Notebook: a nanobody against superoxide dismutase [Cu-Zn]

The second-to-last residue of the target chain, a tyrosine, stood out at this site: an aromatic ring with a polar hydroxyl, touched by several separate parts of the nanobody. Around it lay another tyrosine, a tryptophan, the terminal cysteine and, further off, a strand edge with a glutamate and an arginine. The target was superoxide dismutase [Cu-Zn], the enzyme that disposes of superoxide. No binding was measured for any of this; structures and effects alike are predictions. Numbering runs sequentially along each chain, not by an antibody scheme.

Target sequence: MYQSYSYPNNNCYAYPHAQSLAVAYIKGGPLQPEIQGSVWFKEVPGGTEVYVEVKGLPPYQPATNDDAPVGPHGFHLHEFGSCEVSDPEDPFQQAGEHWAPHGQPHGNHAGDFPVLFSNNGYARMSFFTNKFKPADAIGKAVIIHKNPDDYRSQPAGDAGKRLACGIVQWYC

Starting nanobody: QVQLQESGGGLVQAGGSLRLSCAASGSSSTIDRMGWYRQAPGKQREFVAISLEAFTLYAGSVKGRFTISRDNAKNTVYLQMNSLEPEDTAVYYCNVRVNDKDYWGQGTQVTVSA

Here is the predicted structure of the unmutated complex.
């Protein structure tokens, strides 16, 4: 079971000057409902520190002749803040493409993150990026994909179906 | 329904230390997240420190001076505040998250005199 896009109204949007911390609460869609977690965006000198804690990822499956591997999981910011499912077999298309504010190719988008490695369904990771501040990410969607991001294929790194989504909001 | 009890606030001179405590009661579920916020008079509430499962996050203004810690057996979170400055004067609020709901304490006053 998954939620519609009716996220709570975030009154923290009215606190523009003191906010240096944003969060996306991650919920699994119809292809992997077990996923839950959070992605945190902390402003630091020169950019953003990103902190990820997620559980309920599917078991790793190696590639076969007919199927791409399941995991490590593609992990991106997408341009529109919608976690609407619409098509349960191809969910979260309303989030649009990877967020690319400078028109760069995939592999160098502001929203292109390192893949998530599943450890019996659990993943955690932190990294630094200078490509955006937390304020720039507000209202974008964080999406976890089924397949690995190869960081080479255009436009999306061949990362496959979208398993989970969360909208970036200020943390109050 | 989770109830939170903060303690440890008070008056201290600049350069001093205080340790805040927040005990959570009434939850049969595991507490997902514990943290501290503060609100100075005439200002908006701001994040101070958050203890996630794998990470600890601090506001830039307190990093290196404040340390958050948890005692999971007692469902208690602490905030050790060292090298206090007058700008740290605020009401400090405990926050916990259980089953996708946030709970807030009533706050404890911290006053740092010059």
């Amino acid at each position: 079971m998954y939620q519609s896009y009716s996220y709570p109204n975030n009154n923290c949007y009215a606190y523009p000057h003191a906010q240096s911390l944003a969060v996306a609460y991650i919920k699994g869609g119809p292809l992997q409902p077990e996923i839950q977690g959070s992605v945190w965006f902390k402003e630091v000198p020169g950019g953003t520190e990103v902190y990820v804690e997620v559980k309920g990822l599917p078991p790793y499956q190696p590639a076969t002749n007919d199927d791409a591997p399941v995991g490590p999981h593609g992990f991106h910011l997408h341009e529109f803040g919608s976690c609407e499912v619409s098509d349960p077999e191809d969910p979260f298309q309303q989030a649009g493409e990877h967020w690319a504010p400078h028109g760069q190719p995939h592999g160098n988008h502001a929203g292109d993150f390192p893949v998530l490695f599943s450890n019996n369904g659990y993943a955690r990771m932190s990294f630094f990026t200078n490509k955006f501040k937390p304020a720039d990410a507000i209202g974008k969607a964080v999406i976890i994909h089924k397949n690995p991001d190869d960081y080479r294929s255009q436009p999306a790194g061949d990362a496959g179906k979208r398993l989970a989504c969360g909208i970036v909001q200020w943390y109050c | 329904q989770v109830q939170l009890q903060e303690s440890g606030g008070g008056l201290v001179q600049a350069g001093g230390s205080l340790r805040l405590s927040c005990a959570a009661s009434g939850s049969s579920s595991t507490i997902d997240r514990m943290g501290w916020y503060r609100q100075a008079p005439g200002k908006q509430r701001e994040f101070v420190a958050i203890s996630l499962e794998a990470f600890t996050l601090y506001a830039g203004s307190v990093k290196g001076r404040f340390t958050i810690s948890r005692d999971n057996a007692k469902n208690t979170v602490y905030l050790q505040m060292n090298s206090l400055e007058p700008e740290d004067t605020a009401v400090y609020y405990c926050n916990v998250r259980v089953n996708d709901k946030d709970y807030w304490g009533q706050g404890t006053q911290v006053t740092v005199s010059a």

In the starting model, Arg33, Tyr37, Ile50 and Asn95 of the nanobody met target Tyr171. The second CDR, residues 52 to 58, lay along target Tyr51, Glu53 and Arg124, and nanobody Asp100 formed a salt bridge with target Lys27. This was the first incumbent.

The first mutant carried Leu57→Gln, in the second CDR, where the leucine had packed against target Tyr51. It was expected to be a weaker binder than the incumbent, which stayed in place. The pose changed, and Gln57 made only slight contact with target Ser20, Leu21 and Lys42. A likely reason is that a polar amide was a poor substitute for a greasy side chain against an aromatic ring.

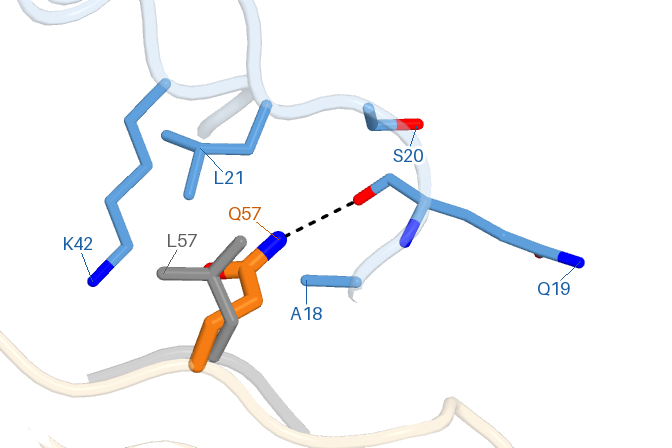
Close-up of Leu57→Gln, with the old side chain gray, the new one orange and target residues including Ser20, Leu21 and Lys42 blue; the old binder is laid onto the new pose. The close-ups each come from a single predicted structure, whose polar contacts are dashed; the description keeps to bonds found in a majority of the models.

The next mutant joined two second-CDR mutations, Glu53→Asp and Phe55→Tyr. Nanobody Glu53 had hydrogen-bonded through its backbone to target Glu53, with the two like charges close together. Phe55 had packed on target Tyr51, Glu53, Arg124, Met125 and Ser126, and its backbone also bonded to target Glu53. The pair was computed to be strongly unfavorable and was dropped. The model settled on no reliable placement, so there were no new contacts to read, nor any way to divide the blame.

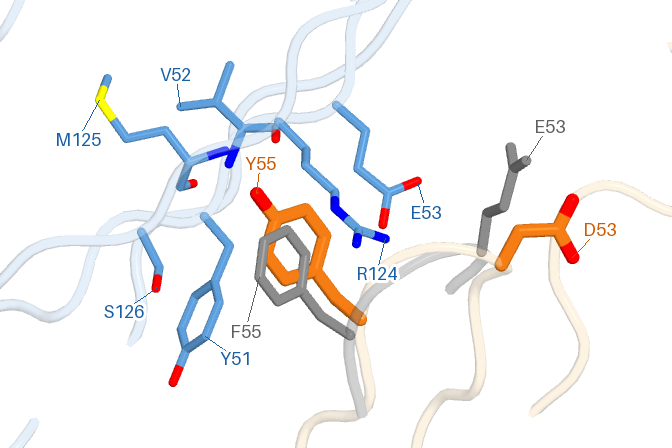
Close-up of Glu53→Asp and Phe55→Tyr near target Tyr51, Glu53 and Arg124, with the mutant laid onto the earlier pose.

Phe55→Trp was then tried alone, at the same phenylalanine spanning target Tyr51 to Ser126. This mutant was expected to be a much weaker binder, and the incumbent held. Again the prediction gave no dependable pose. Tryptophan is aromatic too, but larger, so the space around position 55 may have been too tight for it.

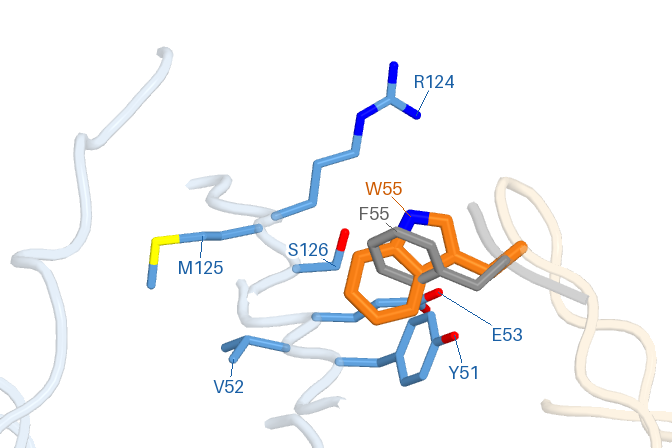
Close-up of Phe55→Trp near target Tyr51, Arg124 and Met125, with the mutant laid onto the earlier pose.

Another mutant combined Arg33→Gly, in the first CDR, with Phe55→Pro. Arg33 had hydrogen-bonded to target Tyr25 and Tyr171 and packed on target Trp40 and Tyr171; Phe55 held the contacts already described. Computed to be strongly unfavorable, the pair was not kept. No trustworthy interface came out of the model. Both mutations removed large side chains from the contact surface, which probably hurt, though their shares cannot be separated.

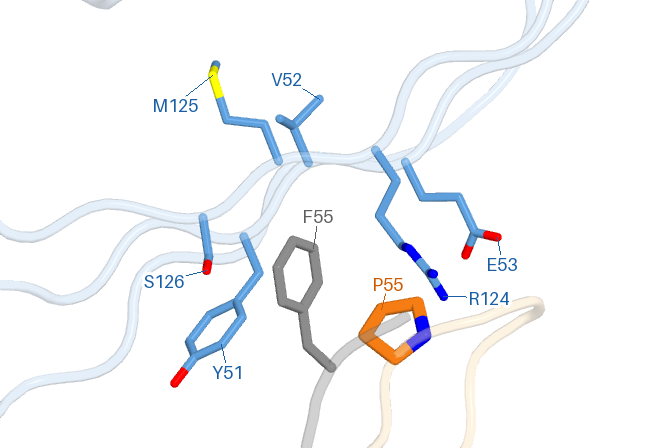
Close-up of Phe55→Pro, one of the two mutations, near target Tyr51, Glu53 and Arg124.

Leu52→Phe changed a second-CDR leucine that had packed on target Trp40 and Glu53. The mutant was expected to be a much weaker binder, leaving the incumbent unchanged. Its placement was too uncertain to interpret. Phenylalanine is also hydrophobic, so its greater bulk is the likelier problem.

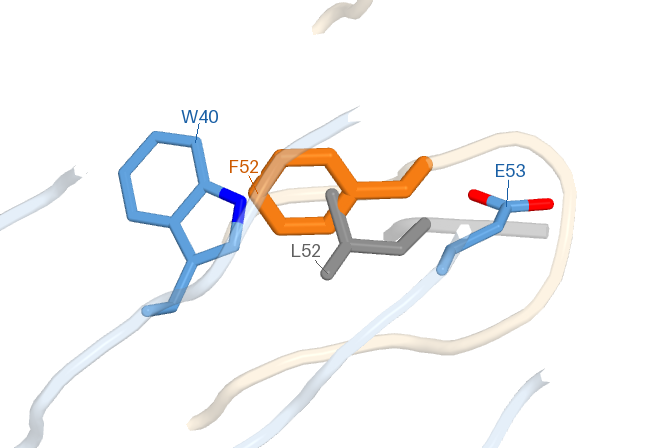
Close-up of Leu52→Phe beside target Trp40 and Glu53.

Phe55→Gly was paired with Arg97→Tyr. Arg97, in the third CDR, had packed on target Tyr25, while Phe55 still covered the strand around target Arg124. Here too the computed effect was strongly unfavorable, and neither mutation was carried forward. The model offered no firm pose. Glycine has no side chain to fill the place of the phenylalanine, a plausible cause, but the change at 97 was not tested apart from it.

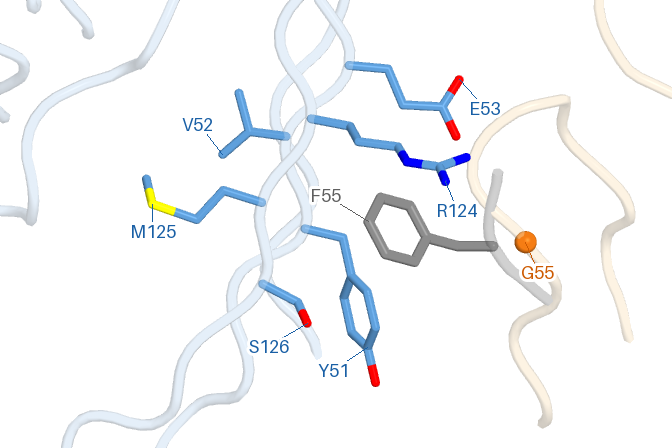
Close-up of Phe55→Gly, one of the two mutations, near target Tyr51, Glu53 and Arg124, with the mutant laid onto the earlier pose.

Phe55→Tyr came back on its own, without the change at nanobody Glu53. The phenylalanine's contacts were as before: target Tyr51, Glu53, Arg124, Met125 and Ser126. By itself the mutation was expected to give a much weaker binder, and the incumbent stayed. No settled pose emerged. Tyrosine differs from phenylalanine only by a hydroxyl, so that added polar group was probably unwelcome here.

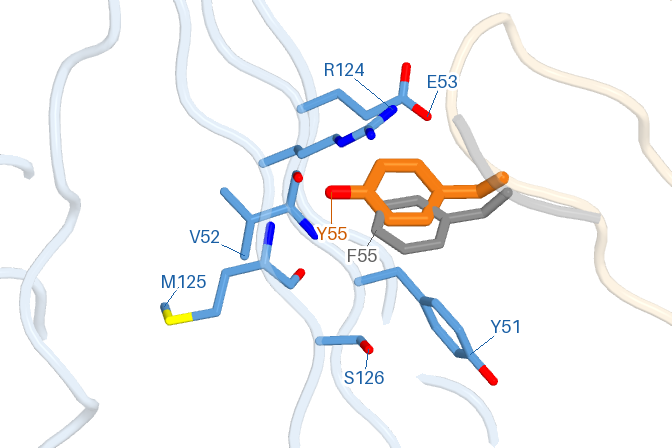
Close-up of Phe55→Tyr near target Glu53, Arg124 and Ser126, with the mutant laid onto the earlier pose.

Asn95→Leu altered the base of the third CDR, where the asparagine had hydrogen-bonded to target Tyr171. The mutant was computed to be unfavorable and was set aside. Leu95 packed on target Tyr171 instead. Nearby, nanobody Tyr37 gained a hydrogen bond to the backbone of target Tyr171, Arg33 packed on target Tyr25, and Leu57 packed on target Trp40. These gains apparently did not repay the lost polar contact.

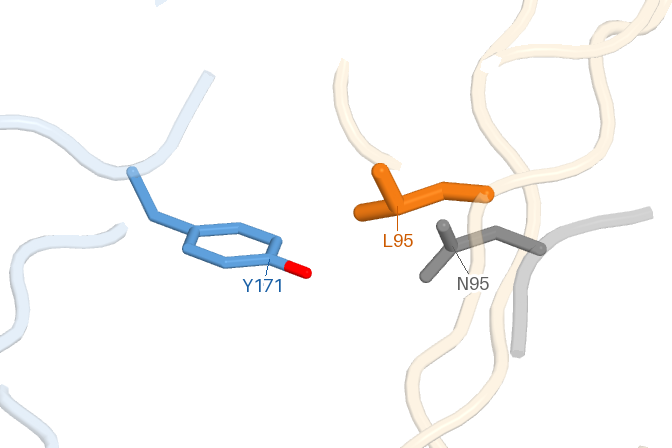
Close-up of Asn95→Leu at target Tyr171.

Phe55→Ile replaced the ring with a branched aliphatic side chain. The mutant was expected to be a weaker binder, and the incumbent was retained. Ile55 still packed on target Tyr51, Glu53 and Arg124, but contact with target Met125 and Ser126 was gone, as was the backbone hydrogen bond to target Glu53. Nanobody Ala54 also stopped packing on that glutamate, while Leu57 gained target Trp40 and Tyr93 gained target Pro8. The smaller side chain probably covered too little of the strand.

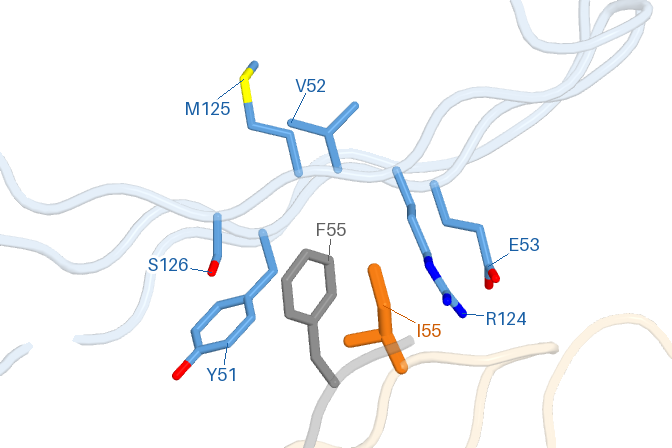
Close-up of Phe55→Ile near target Tyr51, Arg124, Met125 and Ser126.

Glu53→Leu and Arg97→Lys were made together. Nanobody Glu53 had its backbone bond to target Glu53, with the like charges nearby, and Arg97 packed on target Tyr25. The pair was computed to be strongly unfavorable, so the incumbent did not change. With no reliable pose, the contacts do not explain the result, and removing the charge at position 53 cannot be judged alone.

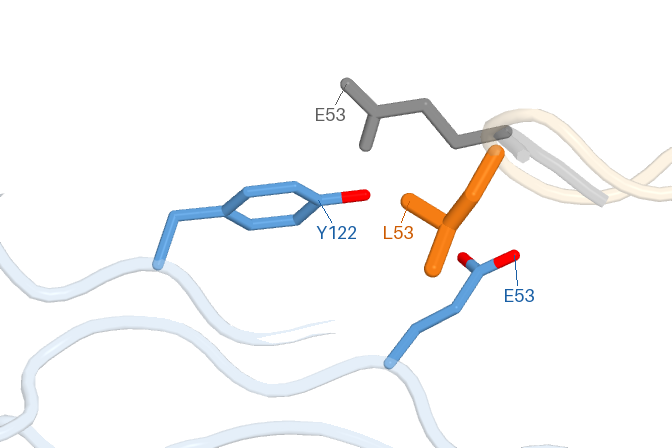
Close-up of Glu53→Leu, one of the two mutations, near target Glu53 and Tyr122, with the mutant laid onto the earlier pose.

Glu53→Asp was next combined with Asn95→Phe, again touching the backbone-bonded glutamate and the asparagine that hydrogen-bonded to target Tyr171. This mutant was expected to be a much weaker binder and went no further. The model was again undecided about the pose. Phenylalanine cannot replace asparagine's side-chain hydrogen bond, which may have contributed, but the two mutations were not separated.

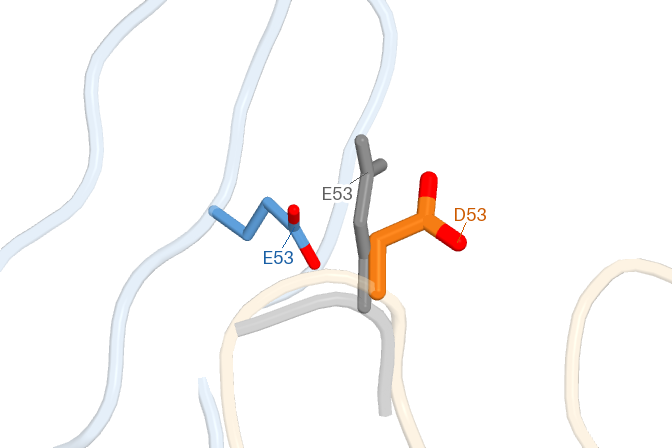
Close-up of Glu53→Asp, one of the two mutations, at target Glu53.

Arg33→His and Arg97→Asp came as a pair. Arg33 had bonded to target Tyr25 and Tyr171 and packed on target Trp40 and Tyr171; Arg97 had packed on target Tyr25. Together they were computed to be favorable, and the mutant became the new incumbent. His33 packed on target Tyr25, Trp40 and Tyr171 and kept a hydrogen bond to Tyr171. Asp97 made only light contact with the two tyrosines. Nanobody Tyr37 gained a bond to the backbone of target Tyr171, while Leu52 lost its packing on target Glu53. Histidine's aromatic ring plausibly suited this aromatic cluster, though the gain belongs to the pair.

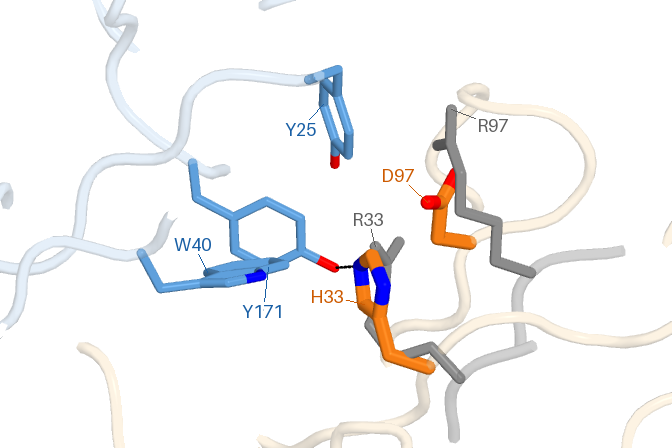
Close-up of Arg33→His and Arg97→Asp near target Tyr25, Trp40 and Tyr171.

On that background, Lys101→Glu and Asp102→Glu changed the end of the third CDR. Lys101 had no steady target contact; Asp102 packed on target Tyr171. The mutant was expected to be a stronger binder and replaced the incumbent, so both mutations were kept. The pose shifted. Glu102 hydrogen-bonded to target Tyr25 and to the backbone of target Cys172, and packed on Tyr171, while Glu101 merely grazed target Tyr7. The longer acid at 102 probably helped by reaching more partners, but it was not tested without the change at 101.

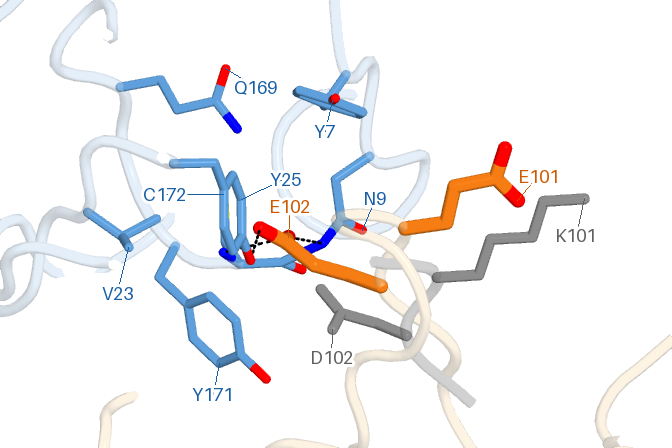
Close-up of Lys101→Glu and Asp102→Glu near target Tyr7, Tyr25, Tyr171 and Cys172.

Asp97→Arg restored the original residue at one position. In the incumbent, Asp97 hydrogen-bonded to target Tyr25 and packed on target Tyr171. The swap was computed to be neutral, about level with the incumbent, which kept its aspartate. Arg97 packed on target Tyr25, and His33 regained contacts with target Tyr25 and Tyr171. Against that, nanobody Glu53, Leu57 and Asn95 lost packing on target Glu53, Lys42 and Tyr171 respectively. Gains and losses seem to have roughly cancelled.

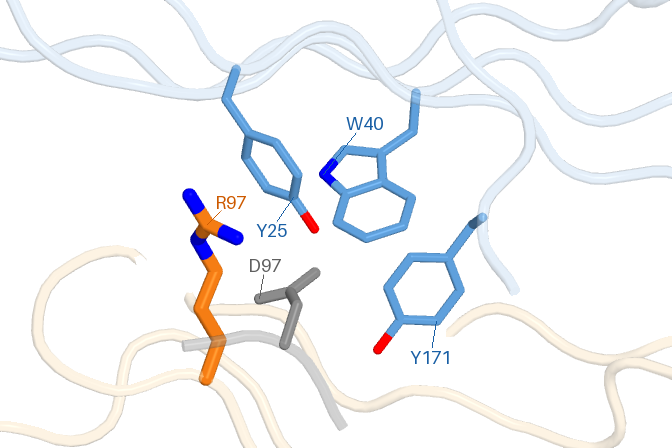
Close-up of Asp97→Arg near target Tyr25, Trp40 and Tyr171.

Glu102→Ile removed the acid that had bonded to target Tyr25 and the backbone of target Cys172 while packing on Tyr171. The mutant was expected to be a stronger binder and took over as incumbent. Ile102 packed on target Tyr171 and Cys172. Nanobody Glu53 and Ala54 lost their packing on target Glu53. Hydrophobic contact with the end of the target chain apparently outweighed the lost hydrogen bonds.

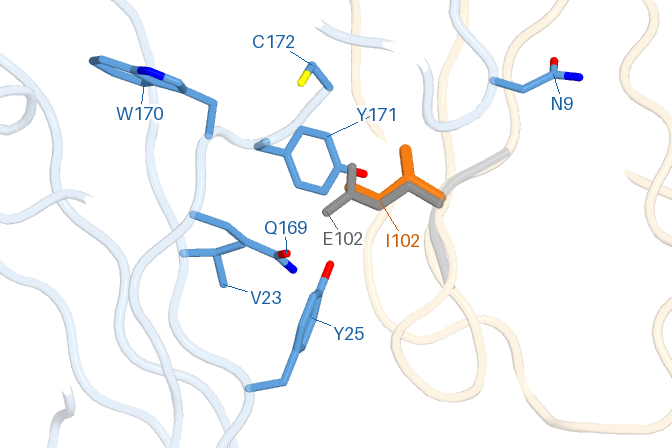
Close-up of Glu102→Ile near target Tyr25, Tyr171 and Cys172.

That mutant was the best overall, and was predicted to bind far more strongly than the starting nanobody. It carried Arg33→His, Arg97→Asp, Lys101→Glu and Asp102→Ile.

Final nanobody: QVQLQESGGGLVQAGGSLRLSCAASGSSSTIDHMGWYRQAPGKQREFVAISLEAFTLYAGSVKGRFTISRDNAKNTVYLQMNSLEPEDTAVYYCNVDVNDEIYWGQGTQVTVSA

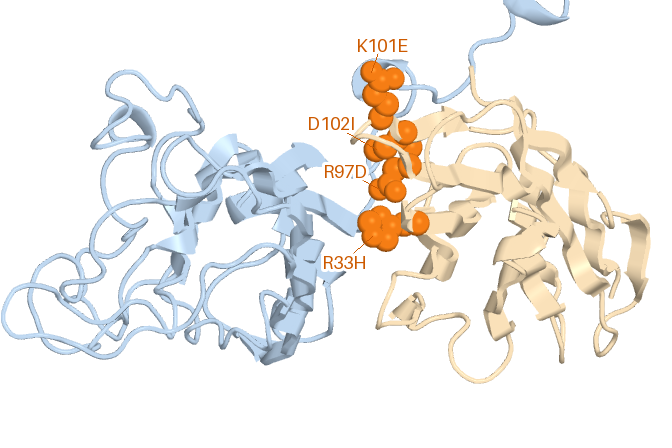
The whole final complex, with the target pale blue, the nanobody pale orange and the side chains that differ from the start shown as orange spheres.

For this target, the predictions favored a nanobody with hydrophobic side chains at several fixed points. Position 55 was the most demanding: phenylalanine outdid tyrosine, tryptophan and isoleucine in single mutations, so an unadorned ring of that size was preferred against target Tyr51 to Ser126. Leucine was favored over phenylalanine at 52 and over glutamine at 57. At 102, beside target Tyr171 and Cys172, isoleucine was favored over glutamate. Position 95 wanted a side chain able to hydrogen-bond to target Tyr171, since leucine there was predicted to be worse. Histidine at 33 looked promising among the target's aromatic residues, but was tested only alongside a change at 97, where aspartate and arginine later came out about equal. Nanobody Glu53 was never changed alone, so its side chain remains an open question despite the like charge nearby. The salt bridge from nanobody Asp100 to target Lys27 persisted and was never challenged. The changes to avoid, on these predictions, are added polarity or bulk at 55, extra bulk at 52, and the loss of hydrophobic character at 57.